Side-chain swaps in a minibinder against a Nocardiopsis acyl carrier protein

The starting design was a helical minibinder of 76 residues, modelled against an acyl carrier protein from Nocardiopsis. All structures and changes in binding described here were computed, and none was confirmed by measurement.

Target sequence: MSATQDLFFDIFSTVAGVPLEELATDATLDSLDVDSLLLIELTVAVQKRTGVVIEETDMVPEATLGEIVALLDKQLQEA

Starting binder sequence: SRRRKIFREIKRLLLELMDMLSDEEYEEFKPLLREAVRNGKISERLKKFIAKQSEEVKQKMQRVIYLLRELPRENQ

Modelled complex:
Amino acid sequence: MSATQDLFFDIFSTVAGVPLEELATDATLDSLDVDSLLLIELTVAVQKRTGVVIEETDMVPEATLGEIVALLDKQLQEA
Amino acid sequence: SRRRKIFREIKRLLLELMDMLSDEEYEEFKPLLREAVRNGKISERLKKFIAKQSEEVKQKMQRVIYLLRELPRENQ
Repeated sequence: MSATQDLFFDIFSTVAGVPLEELATDATLDSLDVDSLLLIELTVAVQKRTGVVIEETDMVPEATLGEIVALLDKQLQEA
Repeated sequence: SRRRKIFREIKRLLLELMDMLSDEEYEEFKPLLREAVRNGKISERLKKFIAKQSEEVKQKMQRVIYLLRELPRENQ
């Protein structure tokens, strides 16, 4: 829906190999089988594309994709 | 903390490797790295992939693998 959501879902789909149509804002990282290496790769890709640094503590297993998009959106607005 | 330092160092090394490798080379490295972490050993394919890299790239790849094995499994 938002430009930030489109950006993050594209990154997530590319990094994790999950089809874009299988991603939903209410999906948790745990439900998508995100492990520590994948988490690091996601944070690297986000930083490379946007300059936003995401901390490990922002990416807990129960966090939803929508919550991460909101975090990223907030950081981009303040840049 | 030690976990945070290791996480940050792995991220730094991966960012450097992304700059040093072509997109195709990095995309080949990723699944080999993931397999090595999951299985706890370096496959022959990963060994061959590392062996053809420059010394600087080899050292970074080997350090990433070492640090991923040192990373605590969620807990202490």

The binder's first helix lay along a largely nonpolar stretch of target helix, with Phe7, Ile10, Lys11 and Leu15 covering the target's Leu39, Ile40, Thr43 and Val44. Leu33 and Arg34 from the second helix and Leu68 from the fourth gathered around target Leu37. Salt bridges bordered this patch, joining binder Arg3, Arg4, Asp19 and Arg34 to target Glu56, Glu55, Lys48 and Glu41, respectively. Each candidate was made from the best design so far, called the reference, and compared with it. Residues belong to the binder unless assigned to the target.

1. The first candidate carried Arg3Lys/Leu68Arg. Arg3 had rested against target Glu56 and formed a salt bridge with it, while Leu68 had packed on target Leu37. The prediction was that this variant may well bind less tightly than the reference. It could not be placed reliably on the target, so its contacts were unknown. A charge beside the nonpolar target Leu37 was a plausible cost, although the shorter lysine could also have contributed.

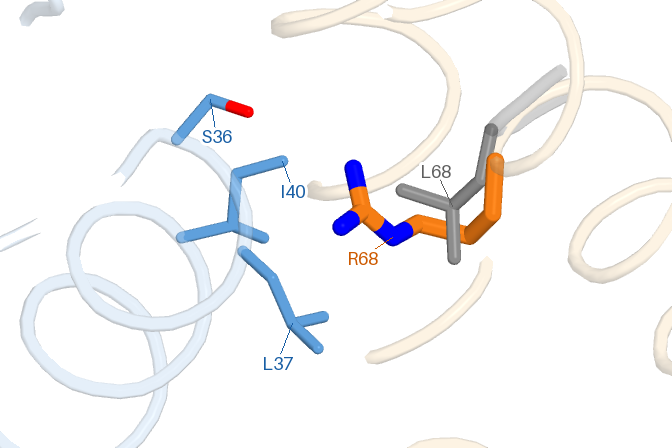
Leu68Arg near target Ser36, Leu37 and Ile40, with the old side chain in gray, the new one in orange and the target's residues in blue. Dashes in these pictures mark polar contacts in a single prediction; only those that persist from model to model count as bonds in the text.

2. Arg8Thr/Arg34Gln replaced a first-helix arginine that grazed target Glu55 and a second-helix arginine that met target Leu37 and Glu41. On this prediction, the swaps would leave binding about the same. Thr8 made no stable contact, and Gln34 kept the packing on target Leu37 without the salt bridge. That bridge therefore seemed dispensable in this design.

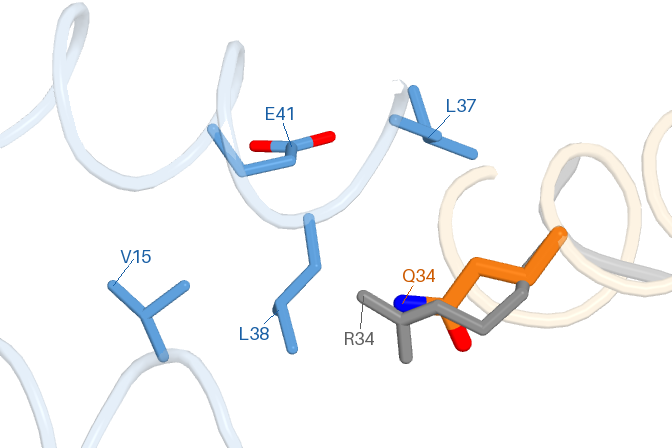
Arg34Gln with target Val15, Leu37, Leu38 and Glu41.

3. Leu14Phe/Asp19Pro altered the first helix, where Leu14 had brushed target Ile40 and Val44 and Asp19 had paired with target Lys48. The variant's predicted affinity was roughly maintained. Phe14 packed against target Leu37, Ile40 and Val44, whereas Pro19 lost touch with the target. Better packing might have offset the lost bridge and proline's poor fit in a helix, or neither swap mattered much.

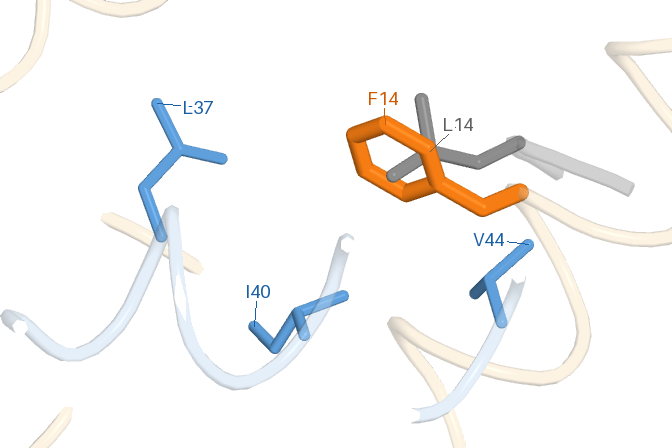
Leu14Phe with target Leu37, Ile40 and Val44.

4. Leu14Met/Asp19Ala changed the same leucine, near target Ile40 and Val44, and the same partner of target Lys48. The resulting binder was expected to be about as tight as the reference. Met14 touched as lightly as leucine had, and Ala19 made no lasting contact. With no added packing to compensate, this suggested that the Asp19 salt bridge contributed little.

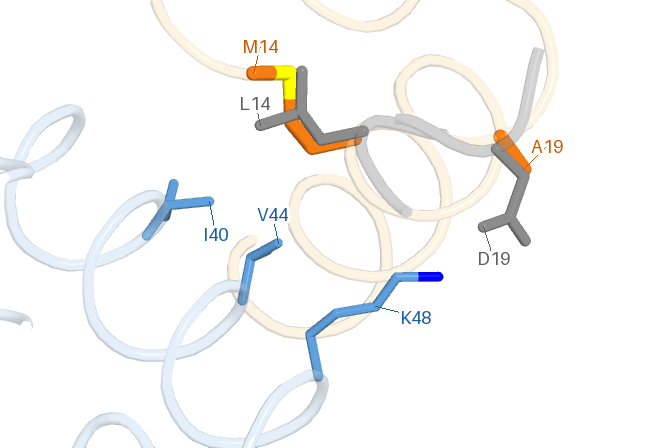
Leu14Met/Asp19Ala with target Ile40, Val44 and Lys48.

5. In Arg8Lys/Leu15Met, the outgoing arginine had lightly touched target Glu55 and the leucine had lain on target Val44. Relative to the reference, the swaps gave an essentially equivalent binder in the model. Lys8 remained marginal, and Met15 extended its contact from target Val44 to Gln47. Both swaps preserved the character of the side chain, which probably explained the small effect.

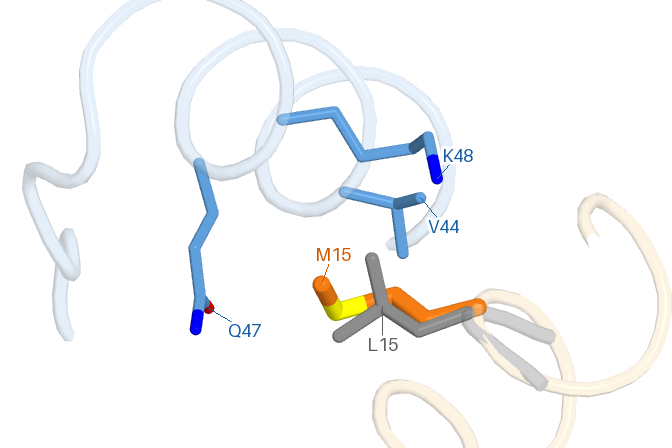
Leu15Met with target Val44, Gln47 and Lys48.

6. Phe7Thr/Leu15Tyr exchanged the ring that covered target Leu39, Ile40 and Glu56, along with the leucine on target Val44. Introduced into the reference, the pair was predicted to impair binding. No dependable bound arrangement emerged. A small, polar threonine could hardly cover the same nonpolar surface as phenylalanine, making it a likely cause, but the tyrosine's part could not be separated.

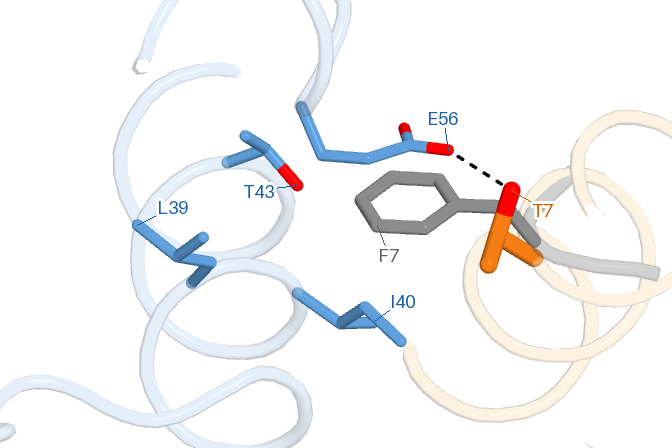
Phe7Thr with target Leu39, Ile40, Thr43 and Glu56.

7. The next candidate was Lys11Arg/Leu71Met. Lys11 had lain across target Thr43 and Val44, and Leu71, in a loop, had skimmed target Ser36 and Ile40. The calculation indicated that this variant may well bind far more tightly, and it became the reference. Arg11 retained the packing and added a hydrogen bond to target Gln47, while Met71 stayed peripheral. Elsewhere, Leu14 settled on target Val44 and Arg4 lost its bridge to target Glu55. Arginine's longer reach and additional hydrogen-bond donors offered the likelier explanation, though neither swap was tested alone.

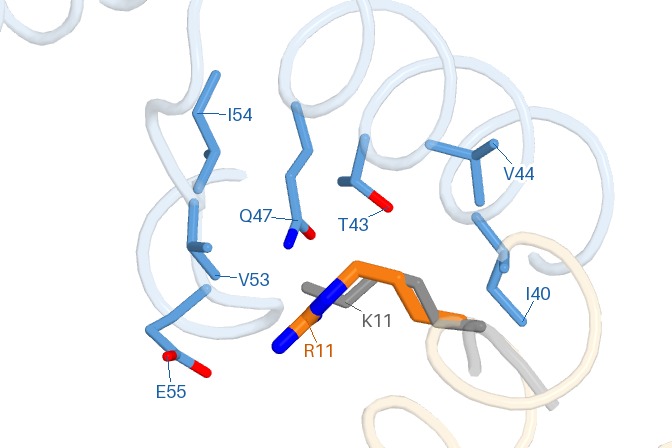
Lys11Arg amid target residues including Thr43, Val44, Gln47 and Val53.

8. Arg11Tyr/Arg34Phe put aromatic rings in place of two arginines. Arg11 had contacted target Thr43, Val44 and Gln47, and Arg34 had engaged target Leu37, Glu41 and, by now, the backbone of target Val15. On this prediction, binding would be much weaker, so the reference stood. Tyr11 packed on target Thr43, Val44 and Val53 and Phe34 on target Leu37 and Glu41, but the arginines' polar bonds were gone. Lys30 took over the bridge to target Glu41, while Arg3 and Phe7 each lost some packing. Nonpolar bulk apparently could not replace the hydrogen bonding at one or both sites.

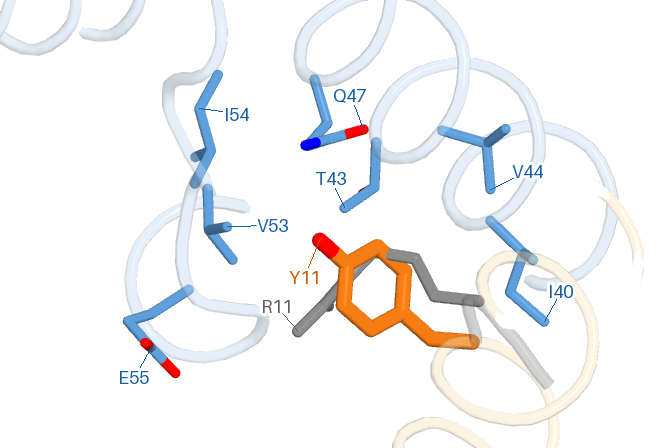
Arg11Tyr amid target residues including Thr43, Val44, Gln47 and Val53.

9. Arg4Gln was a single swap near the start of the first helix, where the arginine now only grazed target Thr57. The computed affinity increased, and the swap was carried forward. Gln4 packed against target Thr57. With the earlier salt bridge already absent, a shorter, neutral side chain may have fitted this edge better.

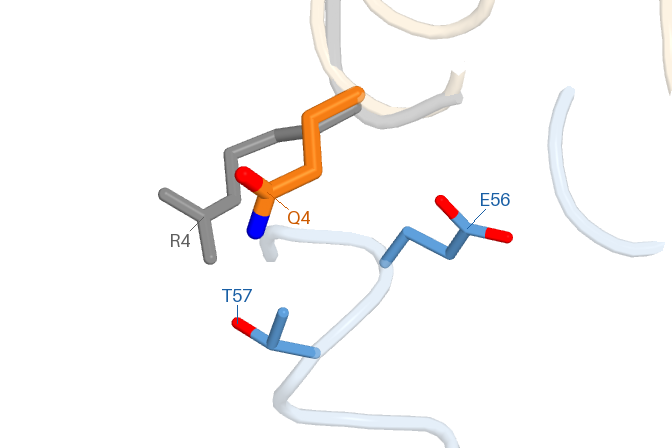
Arg4Gln with target Glu56 and Thr57.

10. Ile10Gln/Val37Ala changed two branched nonpolar residues, Ile10 on target Ile40 and the second helix's Val37 on target Leu37. The product was modelled as a much looser binder than the reference. Both replacements still touched the same partners, but Arg3 lost its packing on target Glu56 and a hydrogen bond to target Ser36. A polar amide and a small methyl group probably covered the nonpolar patch less well, although their shares of the loss were unresolved.

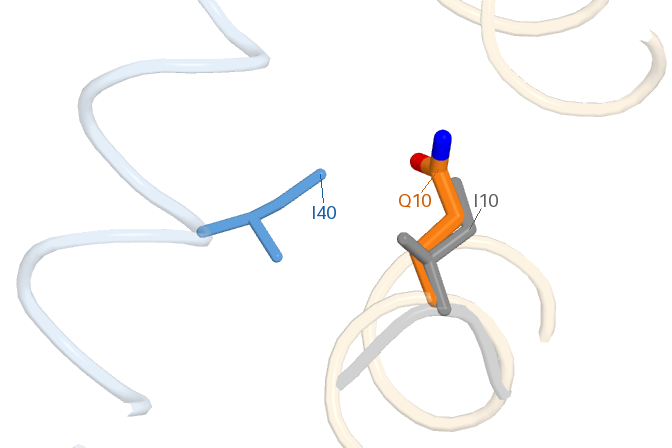
Ile10Gln with target Ile40.

11. Arg8Leu/Arg34Lys was applied to a reference in which Arg8 formed a salt bridge with target Glu55, and Arg34 still engaged target Val15, Leu37 and Glu41. The swaps made a far poorer predicted binder. Leu8 had no steady partner, and Lys34 kept only the packing on target Leu37. Leu15 gained contact with target Lys48, but Arg3 and Leu14 lost packing. The missing polar bonds were a possible cause, yet candidate 2 had tolerated losing both arginines, so their value seemingly depended on the surrounding design or on what replaced them.

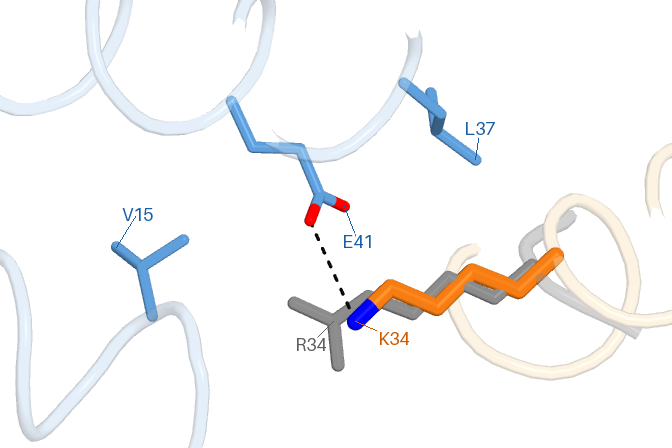
Arg34Lys with target Val15, Leu37 and Glu41.

12. Leu33Phe/Met71Phe enlarged a residue packed on target Leu37 and a loop residue that brushed target Ser36 and Ile40. Placed in the reference, these changes were expected to impair binding, and they were not kept. Phe33 stayed on target Leu37, Phe71 packed on target Ile40, and Arg38 reached target Asp35 and Leu37, while Gln4 left target Thr57. The contacts, mostly gains, did not readily explain the decline.

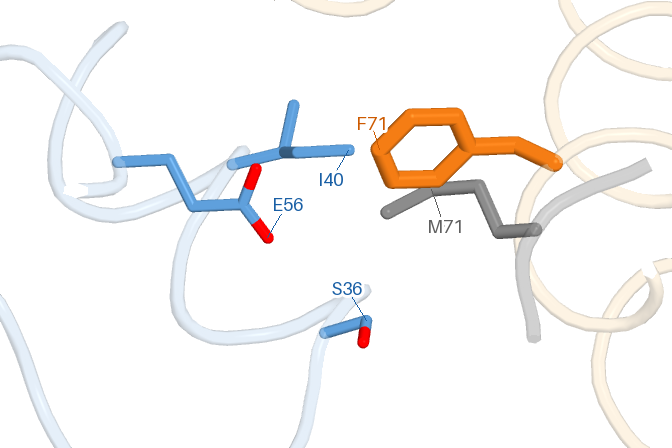
Met71Phe with target Ser36, Ile40 and Glu56.

13. Leu15Phe/Met18Glu lay toward the end of the first helix, where Leu15 had packed on target Val44 and Gln47, and Met18 on target Lys48. According to the model, this variant may well bind more tightly, and it replaced the reference. Phe15 spanned target Val44, Gln47 and Lys48, with a backbone hydrogen bond to the lysine, against which Glu18 also packed. Arg11 touched target Val53 and regained a bond to target Gln47 that had lapsed, while Leu14 left target Val44. The broader ring and a negative charge near the lysine could each have helped, though Glu18 formed no salt bridge.

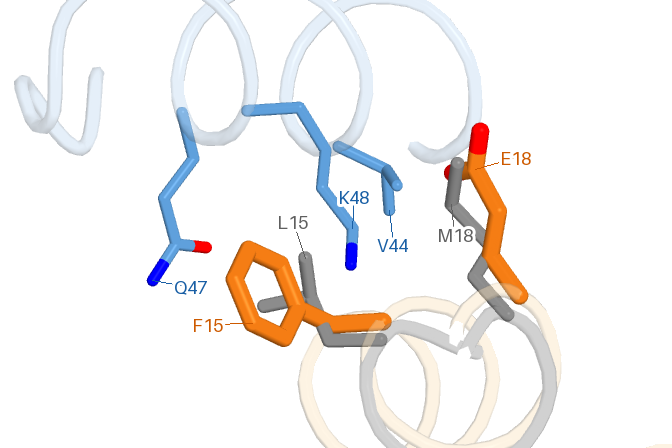
Leu15Phe/Met18Glu with target Val44, Gln47 and Lys48.

14. Lys30Leu/Pro31Arg changed neighbours in the second helix, of which Lys30 had just reached target Glu41 and Pro31 had made no stable contact. On this prediction, binding would be stronger, and both swaps were retained. Leu30 packed on target Glu41, Arg31 had no regular partner, and Arg34 lost its bond to the backbone of target Val15. Leucine may have nestled against the glutamate's carbon chain, or removing proline may have steadied the helix.

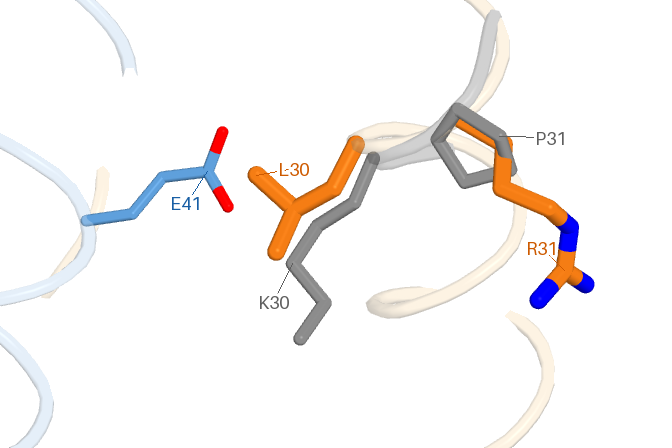
Lys30Leu/Pro31Arg with target Glu41.

15. Ile42Val/Asn75Glu involved two loop residues, neither in steady contact with the target. Predicted affinity was approximately maintained, and the reference was unchanged. The replacements likewise stayed clear of the interface, which presumably explained the result.

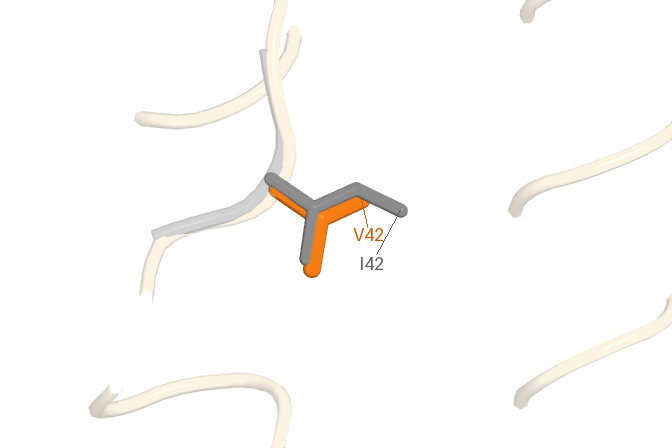
Ile42Val, with no target residue close enough to be drawn.

16. Phe15Asn replaced a residue that had packed on target Gln47 and Lys48 and hydrogen-bonded to the lysine through the backbone. The resulting binder was predicted to be far looser than the reference. Asn15 touched target Val44 and hydrogen-bonded to target Gln47, but lost both interactions with target Lys48. This isolated swap suggested that a new hydrogen bond was a poor exchange for broad nonpolar cover, consistent with the earlier tolerance of leucine and methionine here.

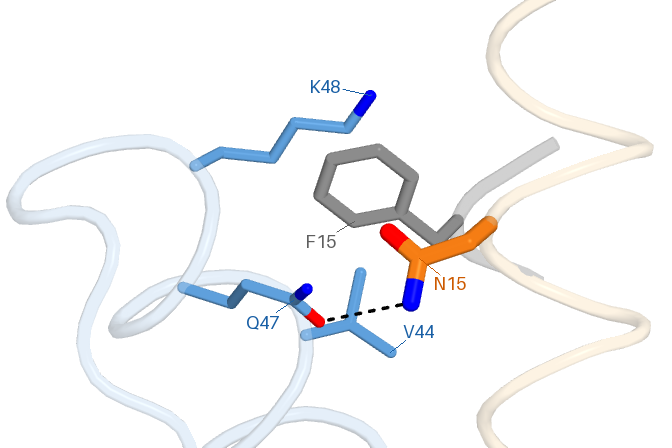
Phe15Asn with target Val44, Gln47 and Lys48.

The best design overall was candidate 14, carrying Arg4Gln/Lys11Arg/Leu15Phe/Met18Glu/Lys30Leu/Pro31Arg/Leu71Met. It was predicted to bind far better than the starting design, through a confidently modelled interface.

Final binder sequence: SRRQKIFREIRRLLFELEDMLSDEEYEEFLRLLREAVRNGKISERLKKFIAKQSEEVKQKMQRVIYLLREMPRENQ

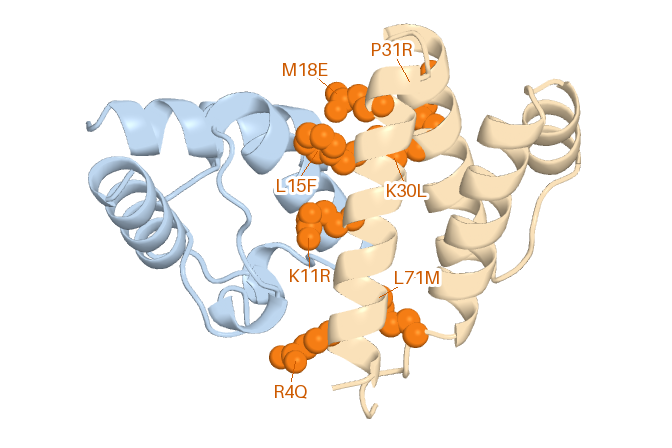
The whole final complex, with the target in pale blue, the binder in pale orange and the side chains that differ from the start as orange spheres.

The predictions favored a binder that covered target Leu37, Leu39, Ile40 and Thr43 with nonpolar side chains, supplied by Phe7, Ile10, Leu33 and Leu68. Position 11 appeared best served by arginine, which lay across target Thr43 and Val44 and bonded to target Gln47. Position 15 called for a large nonpolar group against target Gln47 and Lys48, and position 4 for glutamine beside target Thr57. Glu18 and Leu30 were favored at the rim, each only as part of a pair. Arg3, Arg8 and Arg34 complemented target Glu56, Glu55 and Glu41 and seemed safer kept, whereas the Asp19 bridge had appeared expendable.

The clearest thing to avoid, on these predictions, was a small polar residue at position 15. Paired swaps also cautioned against polar or charged groups at positions 7, 10 and 68, a smaller residue at 37, and aromatic rings at 11 and 34 or at 33 and 71. Added contacts alone did not reliably improve predicted binding.